# A helical minibinder for a LuxR family regulator

Target, a LuxR family transcriptional regulator from unclassified Flavobacteriales, or one domain of it: METINILLVDDHTLIREGLKLILKKNKNFKIIGEASNGIEAIRYIDKNADKVHVVMLDITMPELDGFEVAKIVRQNHPEIKILALTMHSEESYITKMIDVGVHGYVLKDSNLEDLSSAIKTILEGKPYYSSDVSAIMINSLMNKDKKKDNSELDNLTDREVEIINLITEGLKSSEIADQLKLSTRTIEVHRRNLMKKLDVKNTAELVSFVLKSKLIS

Starting binder, 71 residues: SLPEEMARLARLIAEAAAELRELIAELADSIARGKGVTRSDLEIMRNLVEHQAGIVPFGERIYAQIARDNQ

A model of the two together, with the target as the first chain:
């Protein structure tokens, strides 16, 4: 019997603590690490790649970009297996994760006993997808030719422009939230969505993009 | 010990439920205010509520399963 080393990546402490207790039922499973964000996850994996067998990764977290974690692991550590977990069956997330090459994909609201099966299946080199995920994959393939609108980069909303301007003034998320009478969490989601829309990786790139746009126009 | 782990899990469930109530209150307040709140603001808040609303039942299912497994 070989020990299976698992890294848990999820920004909710309840999820990580709960999964540890459920997975403990299988004596071959060992939780060797936890991460609450993408930076922690990548740092842990880079240090421990030879020990990590499976990464259990929540991809629908509003504050953690699970797609970037999965992409980096697939690129830099192809022998590590990735089991994606999600609270929702959102087609765009599922499609992106499958394109990245995750080995398994499970909904969090499914039978918790299936997690042990999923882990064993992907370690055997076989994909594991729940039936709900499979249905979404089929629907995505059937609708692929109809989706073609890529013009979001040309059309920033008034709110997006407002947030960009405050960022370039040097305001932190909490300060922007205070000015707009929103929560800091809502502003952080806005910032992440905006960075994805403009294809920039951080605030410095965002500011640079904005300054270049103003100088040209 | 298991009783300590179950007590910790119960606290985490209560914390997740409290966070859900906070997110719902923020959404309700923003709807009532209306002025200065955009559709994209409301979509983000709704998605935060929906995500958190799934976390509480997940924790409760885990708690129940562990309790059953240790009878």
């Amino acid at each position: 019997m070989e020990t299976i080393n698992i890294l848990l990546v999820d920004d909710h402490t309840l999820i990580r603590e709960g999964l540890k207790l459920i997975l403990k039922k299988n004596k071959n499973f060992k939780i060797i690490g936890e991460a609450s964000n993408g930076i922690e996850a990548i740092r842990y994996i880079d240090k421990n790649a030879d020990k990590v067998h499976v990464v259990m990764l929540d991809i629908t977290m509003p504050e953690l970009d699970g797609f970037e974690v999965a992409k980096i692991v697939r690129q830099n550590h192809p022998e590590i297996k990735i089991l994606a977990l999600t609270m929702h069956s959102e087609e765009s997330y599922i499609t992106k994760m499958i394109d990245v090459g995750v080995h398994g994909y499970v909904l969090k609201d499914s039978n918790l006993e299936d997690l042990s099966s999923a882990i064993k299946t992907i370690l055997e080199g076989k994909p594991y997808y729940s039936s709900d995920v499979s249905a979404i994959m089929i629907n995505s393939l059937m609708n692929k030719d109809k989706k073609k609108d890529n013009s979001e980069l040309d059309n920033l909303t008034d709110r997006e422009v407002e947030i960009i301007n405050l960022i370039t003034e040097g305001l932190k998320s909490s300060e922007i939230a205070d000015q707009l009478k929103l929560s800091t969490r809502t502003i952080e989601v806005h910032r992440r969505n905006l960075m994805k829309k403009l294809d920039v990786k951080n605030t410095a790139e965002l500011v640079s993009f904005v300054l270049k746009s103003k100088l040209i126009s | 010990s298991l009783p300590e782990e179950m007590a910790r899990l119960a606290r985490l469930i209560a914390e997740a439920a409290a966070e859900l109530r906070e997110l719902i209150a923020e959404l309700a307040d923003s709807i009532a205010r209306g002025k200065g709140v955009t559709r994209s603001d409301l979509e983000i808040m709704r998605n935060l509520v929906e995500h958190q609303a799934g976390i509480v039942p997940f924790g409760e299912r885990i708690y129940a399963q562990i309790a059953r497994d240790n009878q």

The binder's two helices spanned two regions of the target. At one end, binder Leu12, Ile13, Ile55, Phe58, Ile62 and Ile66 covered a hydrophobic patch around target Leu14, Ile15, Leu21, Ile22 and Leu112. At the other, binder Glu26, Asp41, Ile44 and Leu48 met a more polar surface that included target Arg159, Ser183, Arg185 and His190.

All structures and changes in binding were computed, and none was checked by experiment. Each mutant was compared with its parent, the best design up to that point. Residues below belong to the binder unless marked as the target's.

## The hydrophobic patch and its rim

The mutant combining Met45Gln and Ile62Val ranked better than the starting design and became the parent. Position 45 only grazed target Leu182 and Thr186 with either side chain. Val62 kept the packing on target Gly18 and Ile22 and added target Leu112. The smaller branched residue may have fitted the patch more comfortably, although neither mutation was tested alone.

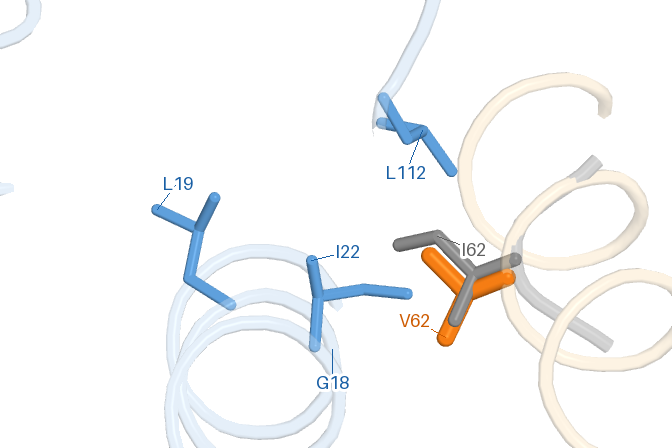
Ile62Val beside target Gly18, Ile22 and Leu112, with the old side chain gray, the new one orange and target residues blue. Dashes in these pictures mark polar contacts in a single prediction; a bond that most other predictions lack is treated as absent in the text.

Glu22Asp with Arg61Met ranked worse, so the parent stood. The shorter Asp22 lost the salt bridge to target Arg185. Met61 still lay against target Asp109 but could not replace arginine's hydrogen bond to the backbone of target Lys108. Either polar loss could have contributed.

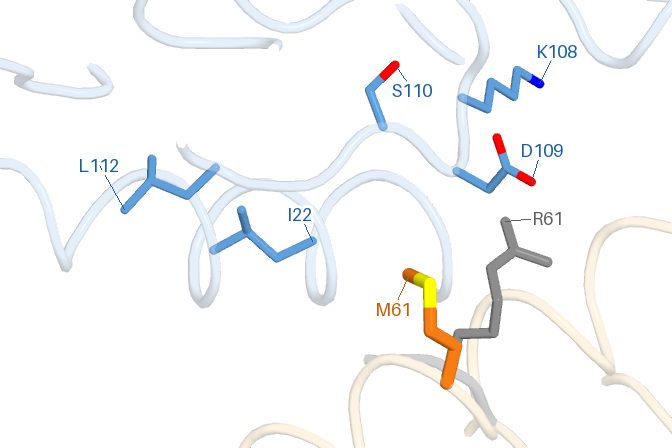
Arg61Met near target Lys108, Asp109 and Ser110.

Together, Leu23Gln and Gln65Arg were expected to hurt binding and were not kept. Leu23 had rested on target Arg185, which Gln23 scarcely reached. Arg65 gave up glutamine's packing on target Ile22 and its hydrogen bond to target Glu113. Placing a positive charge near that glutamate did not produce a salt bridge.

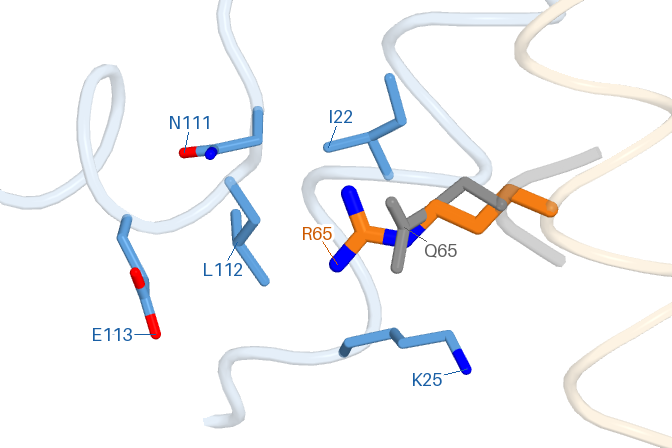
Gln65Arg near target Ile22, Asn111, Leu112 and Glu113.

## In and around the polar region

Glu26Asn ranked about level with the parent, which was retained. Glu26 had hydrogen-bonded to target Ser183 and Thr186, whereas Asn26 only brushed that serine. These bonds apparently brought little net benefit, perhaps because water could satisfy the same groups.

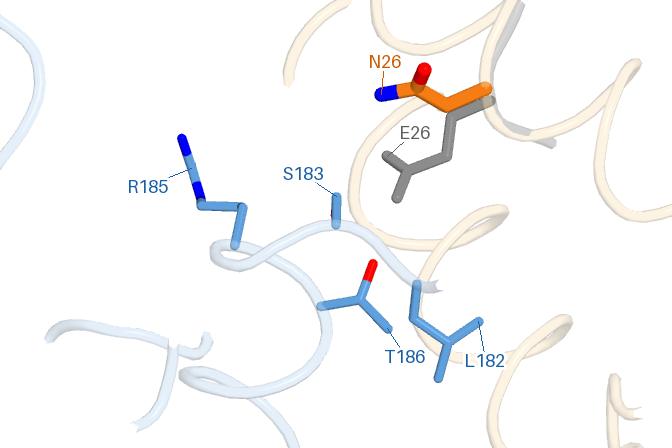
Glu26Asn beside target Ser183 and Thr186.

Ile24Gln was expected to help binding and was carried forward. Neither side chain made a lasting contact with the target, so the interface did not explain the gain. An effect on the binder's own helix or surface was possible.

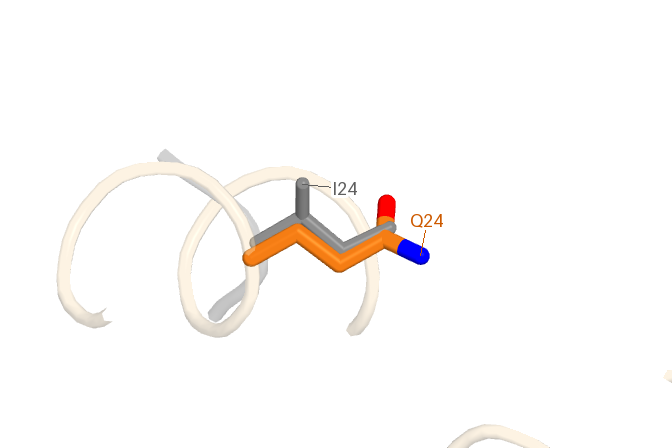
Ile24Gln, with no target residue close enough to be drawn.

## Along both helices

The mutant carrying Glu22Arg and Ile66Arg ranked worse and was set aside. Glu22 had only a marginal contact with target Arg185 in this parent, and Arg22 had no stable partner. Arg66 lost most of isoleucine's packing on target Leu21, and the salt bridge from Glu5 to target Lys24 also disappeared. A long, charged side chain plausibly suited this nonpolar spot poorly, but the two mutations were not separated.

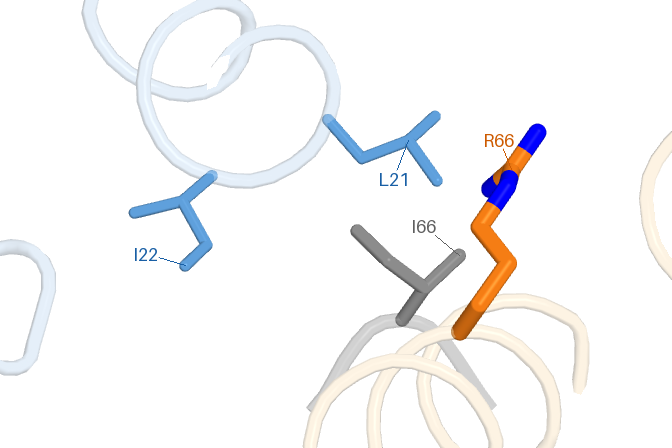
Ile66Arg beside target Leu21 and Ile22.

Pairing Ile13Phe with His51Lys gave a mutant that ranked far worse. Phe13 lost isoleucine's close fit against target Leu14. Lys51 stayed against target His12 and gained both a salt bridge to target Asp11 and a hydrogen bond to the backbone of target Thr60. A poorly fitting ring, the cost of burying a charge, or both may have outweighed the new bonds. Neither mutation was kept.

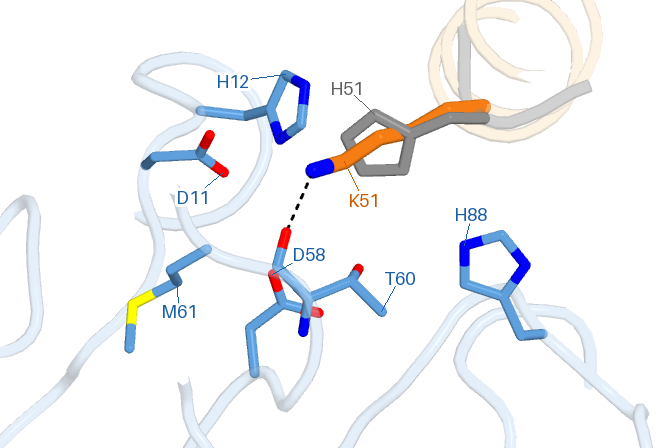
His51Lys among target Asp11, His12 and Thr60.

Leu12Pro with Thr38Ser was expected to hurt binding greatly and was discarded. Leu12 had covered target Thr13, Leu14 and Glu17, of which proline reached only the leucine. Ser38 preserved the loop's contact with target Arg159. Proline lacks the backbone NH that a helix uses for hydrogen bonding, making it the likelier, though unproven, cause.

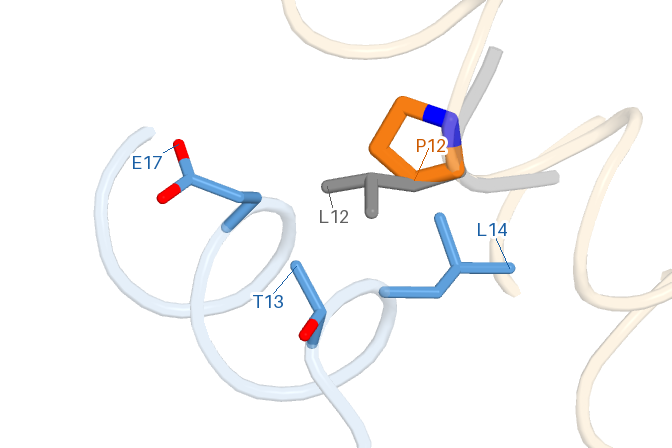
Leu12Pro beside target Thr13, Leu14 and Glu17.

Ile13Trp alone ranked far worse, leaving the parent in place. Like phenylalanine before it, tryptophan made only glancing contact with target Leu14. This suggested that the position suited a compact aliphatic side chain, and that extra hydrophobic bulk could not substitute for shape.

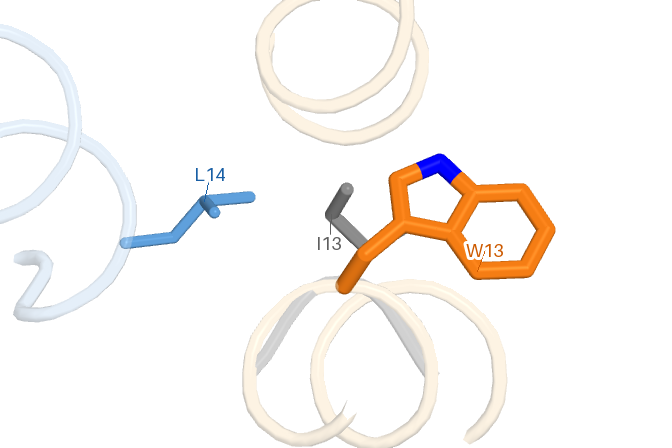
Ile13Trp beside target Leu14.

Arg8Ala was expected to make little difference and was not adopted. Arg8 had lain against target Glu17 and formed a salt bridge with it, while alanine did neither. The ion pair may have been worth little in water, or alanine's preference for helices may have offset its loss.

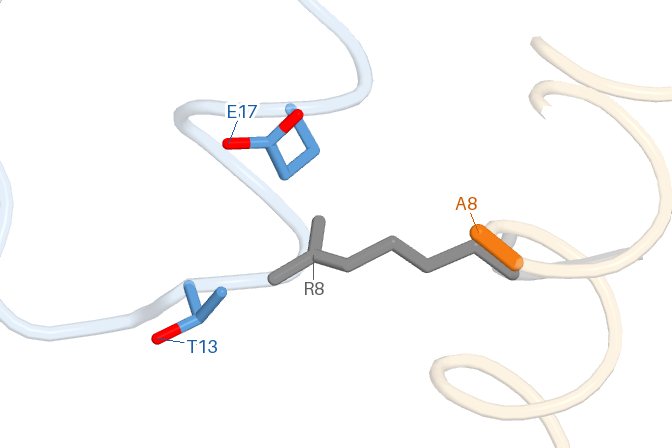
Arg8Ala near target Thr13 and Glu17.

With Asp41Ser and Gly59Trp, the design ranked far worse and was dropped. Asp41 had formed a salt bridge to target Arg159 and a hydrogen bond to target His190, while Gly59 had just reached target Leu14. The mutant could not be placed reliably on the target, so its contacts were unknown. Serine may have removed a polar anchor, and tryptophan may have crowded a closely approaching helix.

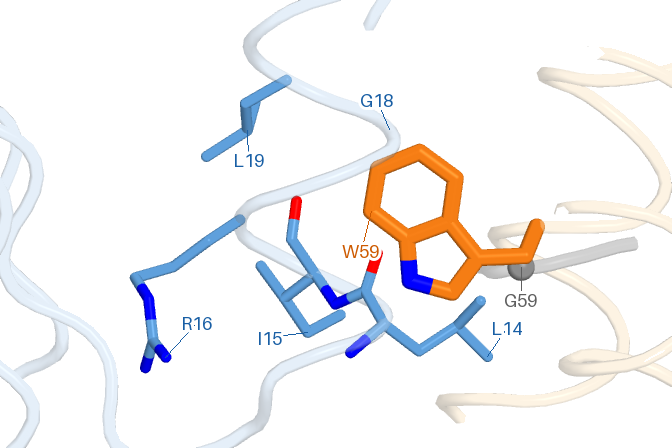
Gly59Trp near target Leu14, Ile15 and Gly18.

Ile66Thr ranked worse and was not retained. Threonine made little contact with target Leu21, where isoleucine had packed, and neighboring Gln65 lost its contacts with target Ile22 and Glu113. Both side chains branch at the beta carbon, so threonine's polarity or smaller size probably mattered.

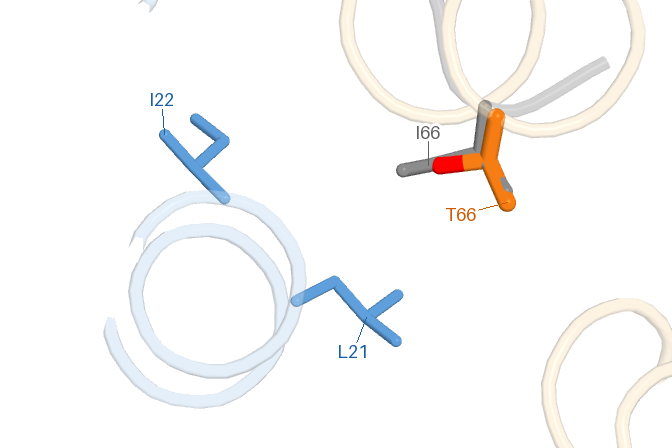
Ile66Thr beside target Leu21 and Ile22.

## The Phe58 pocket and the adjoining surface

The combination of Glu26Phe and Phe58Tyr was expected to hurt binding, and the parent stayed. Phe26 traded hydrogen bonds for packing on target Lys181, Leu182 and Ser183. Phe58 had nestled among target Ile15, Gly18, Leu19 and Leu112. Tyr58 instead packed on target Ile15, Met87, Lys108 and Asp109 and hydrogen-bonded to the backbone of target Leu19, while Arg61 and Gln65 lost hydrogen bonds. The hydroxyl may have shifted the ring, although Phe26 could also have contributed.

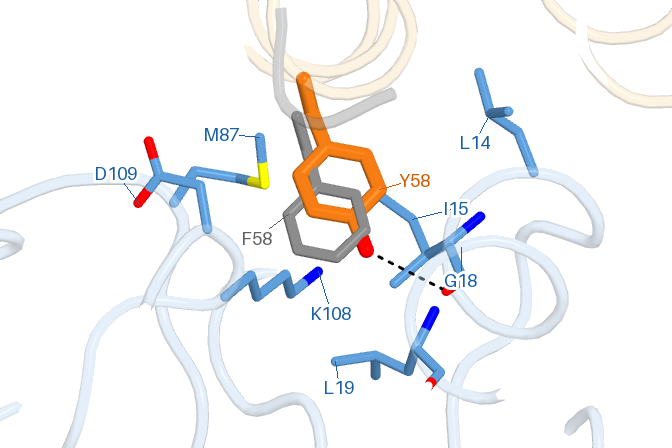
Phe58Tyr among target Ile15, Leu19, Met87, Lys108 and Asp109.

Leu9Phe with Glu50Asp left the ranking about the same, and neither was carried forward. Leu9 had only skimmed the patch, whereas Phe9 lay against target Leu14, Glu17, Gly18 and Leu21. However, Leu12 lost its packing on target Leu14, so one contact may simply have replaced another. Asp50 just reached target His88, where Glu50 had no stable contact.

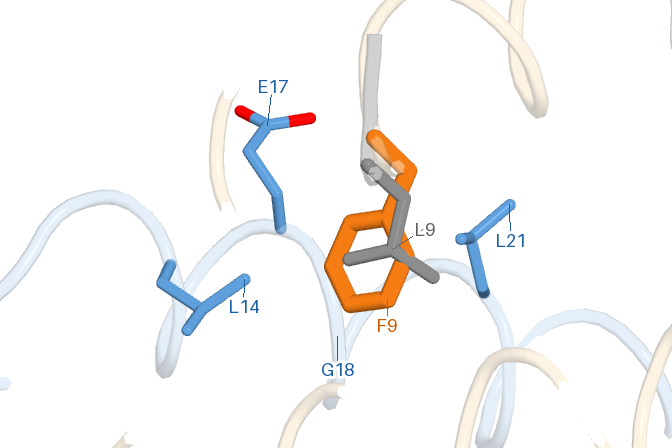
Leu9Phe beside target Leu14, Glu17, Gly18 and Leu21.

The mutant bearing Glu26Trp and Phe58Gly ranked far worse and was rejected. No dependable model of its complex emerged. Glycine removed the ring that had filled the pocket between target Ile15 and Leu112, and it also tends to loosen helices. That offered a plausible explanation, but harm from a bulky tryptophan near target Ser183 could not be excluded.

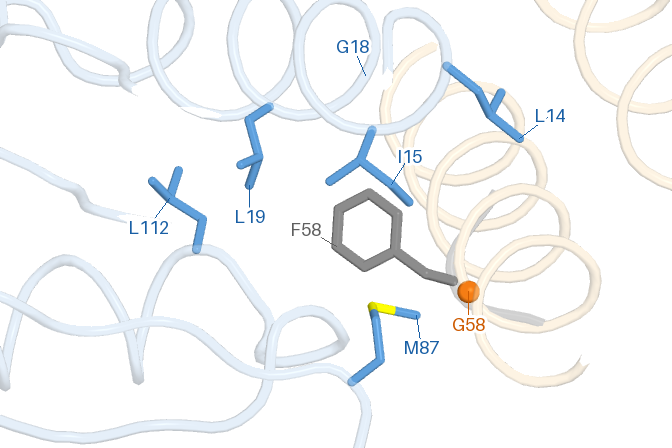
Phe58Gly among target Ile15, Gly18, Leu19 and Leu112.

## The two ends of the second helix

Pro57Arg with Ile66Val ranked better, and this mutant became the parent. Pro57 had made no lasting target contact, whereas Arg57 formed a salt bridge with target Asp109, whose backbone also gained a hydrogen bond from Arg61. Val66 touched target Leu21 only lightly, but Leu9 now packed on target Leu14 and Leu21. The new ion pair and the removal of a helical proline may both have helped. Valine, unlike threonine or arginine, kept position 66 nonpolar, though its own effect was unknown.

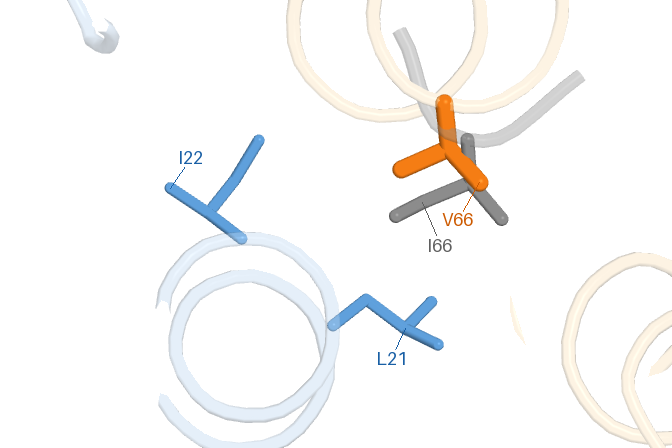
Ile66Val beside target Leu21 and Ile22.

Ile44Phe ranked about the same as this parent and was not kept. Ile44 had packed on target Thr186, Val189 and His190, while Phe44 found no stable contact. Hydrogen bonds from Glu26, Arg33 and Gly36 also vanished. The contacts did not explain why these losses were tolerated.

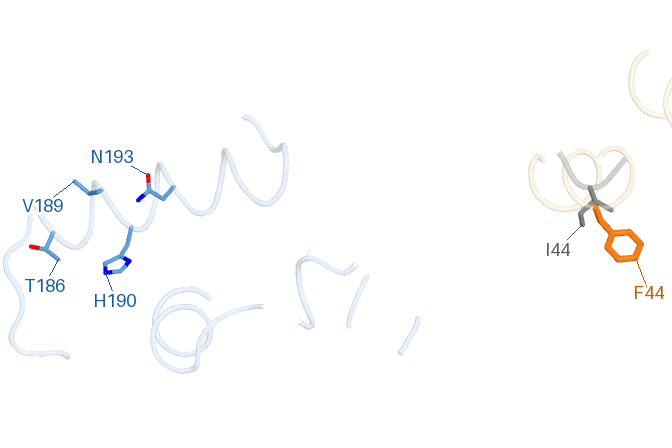
Ile44Phe near target Thr186, Val189 and His190.

## The whole interface

The best design carried Ile24Gln, Met45Gln, Pro57Arg, Ile62Val and Ile66Val. It ranked far better than the start, and its interface was predicted with confidence.

Its sequence: SLPEEMARLARLIAEAAAELRELQAELADSIARGKGVTRSDLEIQRNLVEHQAGIVRFGERVYAQVARDNQ

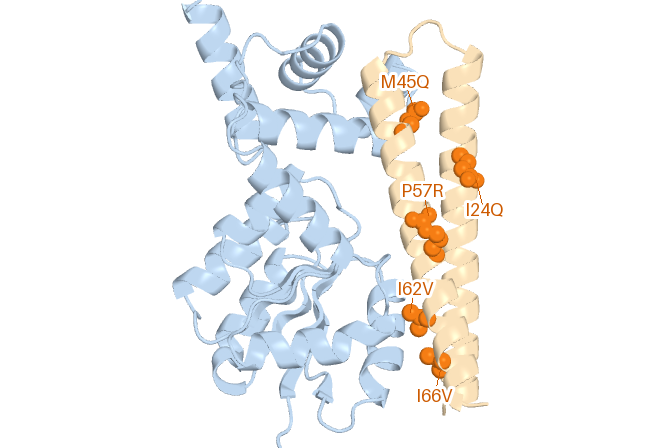
The final complex, with the target pale blue, the binder pale orange and side chains that differ from the start as orange spheres.

The predictions favored a binder that covered the target's hydrophobic patch with closely fitting nonpolar residues: Leu12, Ile13 and Ile55 around target Leu14, Phe58 in its pocket, Val62 against target Ile22, and an aliphatic residue at 66. At the rim, the best design placed Arg57 and Arg61 by target Asp109 and Gln65 by target Glu113. In the polar region it retained Asp41 between target Arg159 and His190, with Leu23 and Leu48 against target Arg185. Glutamine was favored at 24, away from the interface, while positions 8, 26 and 44 each tolerated a substitution that removed contacts.

The predictions argued most directly against a large aromatic residue at 13 and a polar one at 66. Evidence from paired mutations also cautioned against proline at 12, tyrosine or glycine at 58, bulk at 59, and loss of the polar contacts at 41, 61 and 65.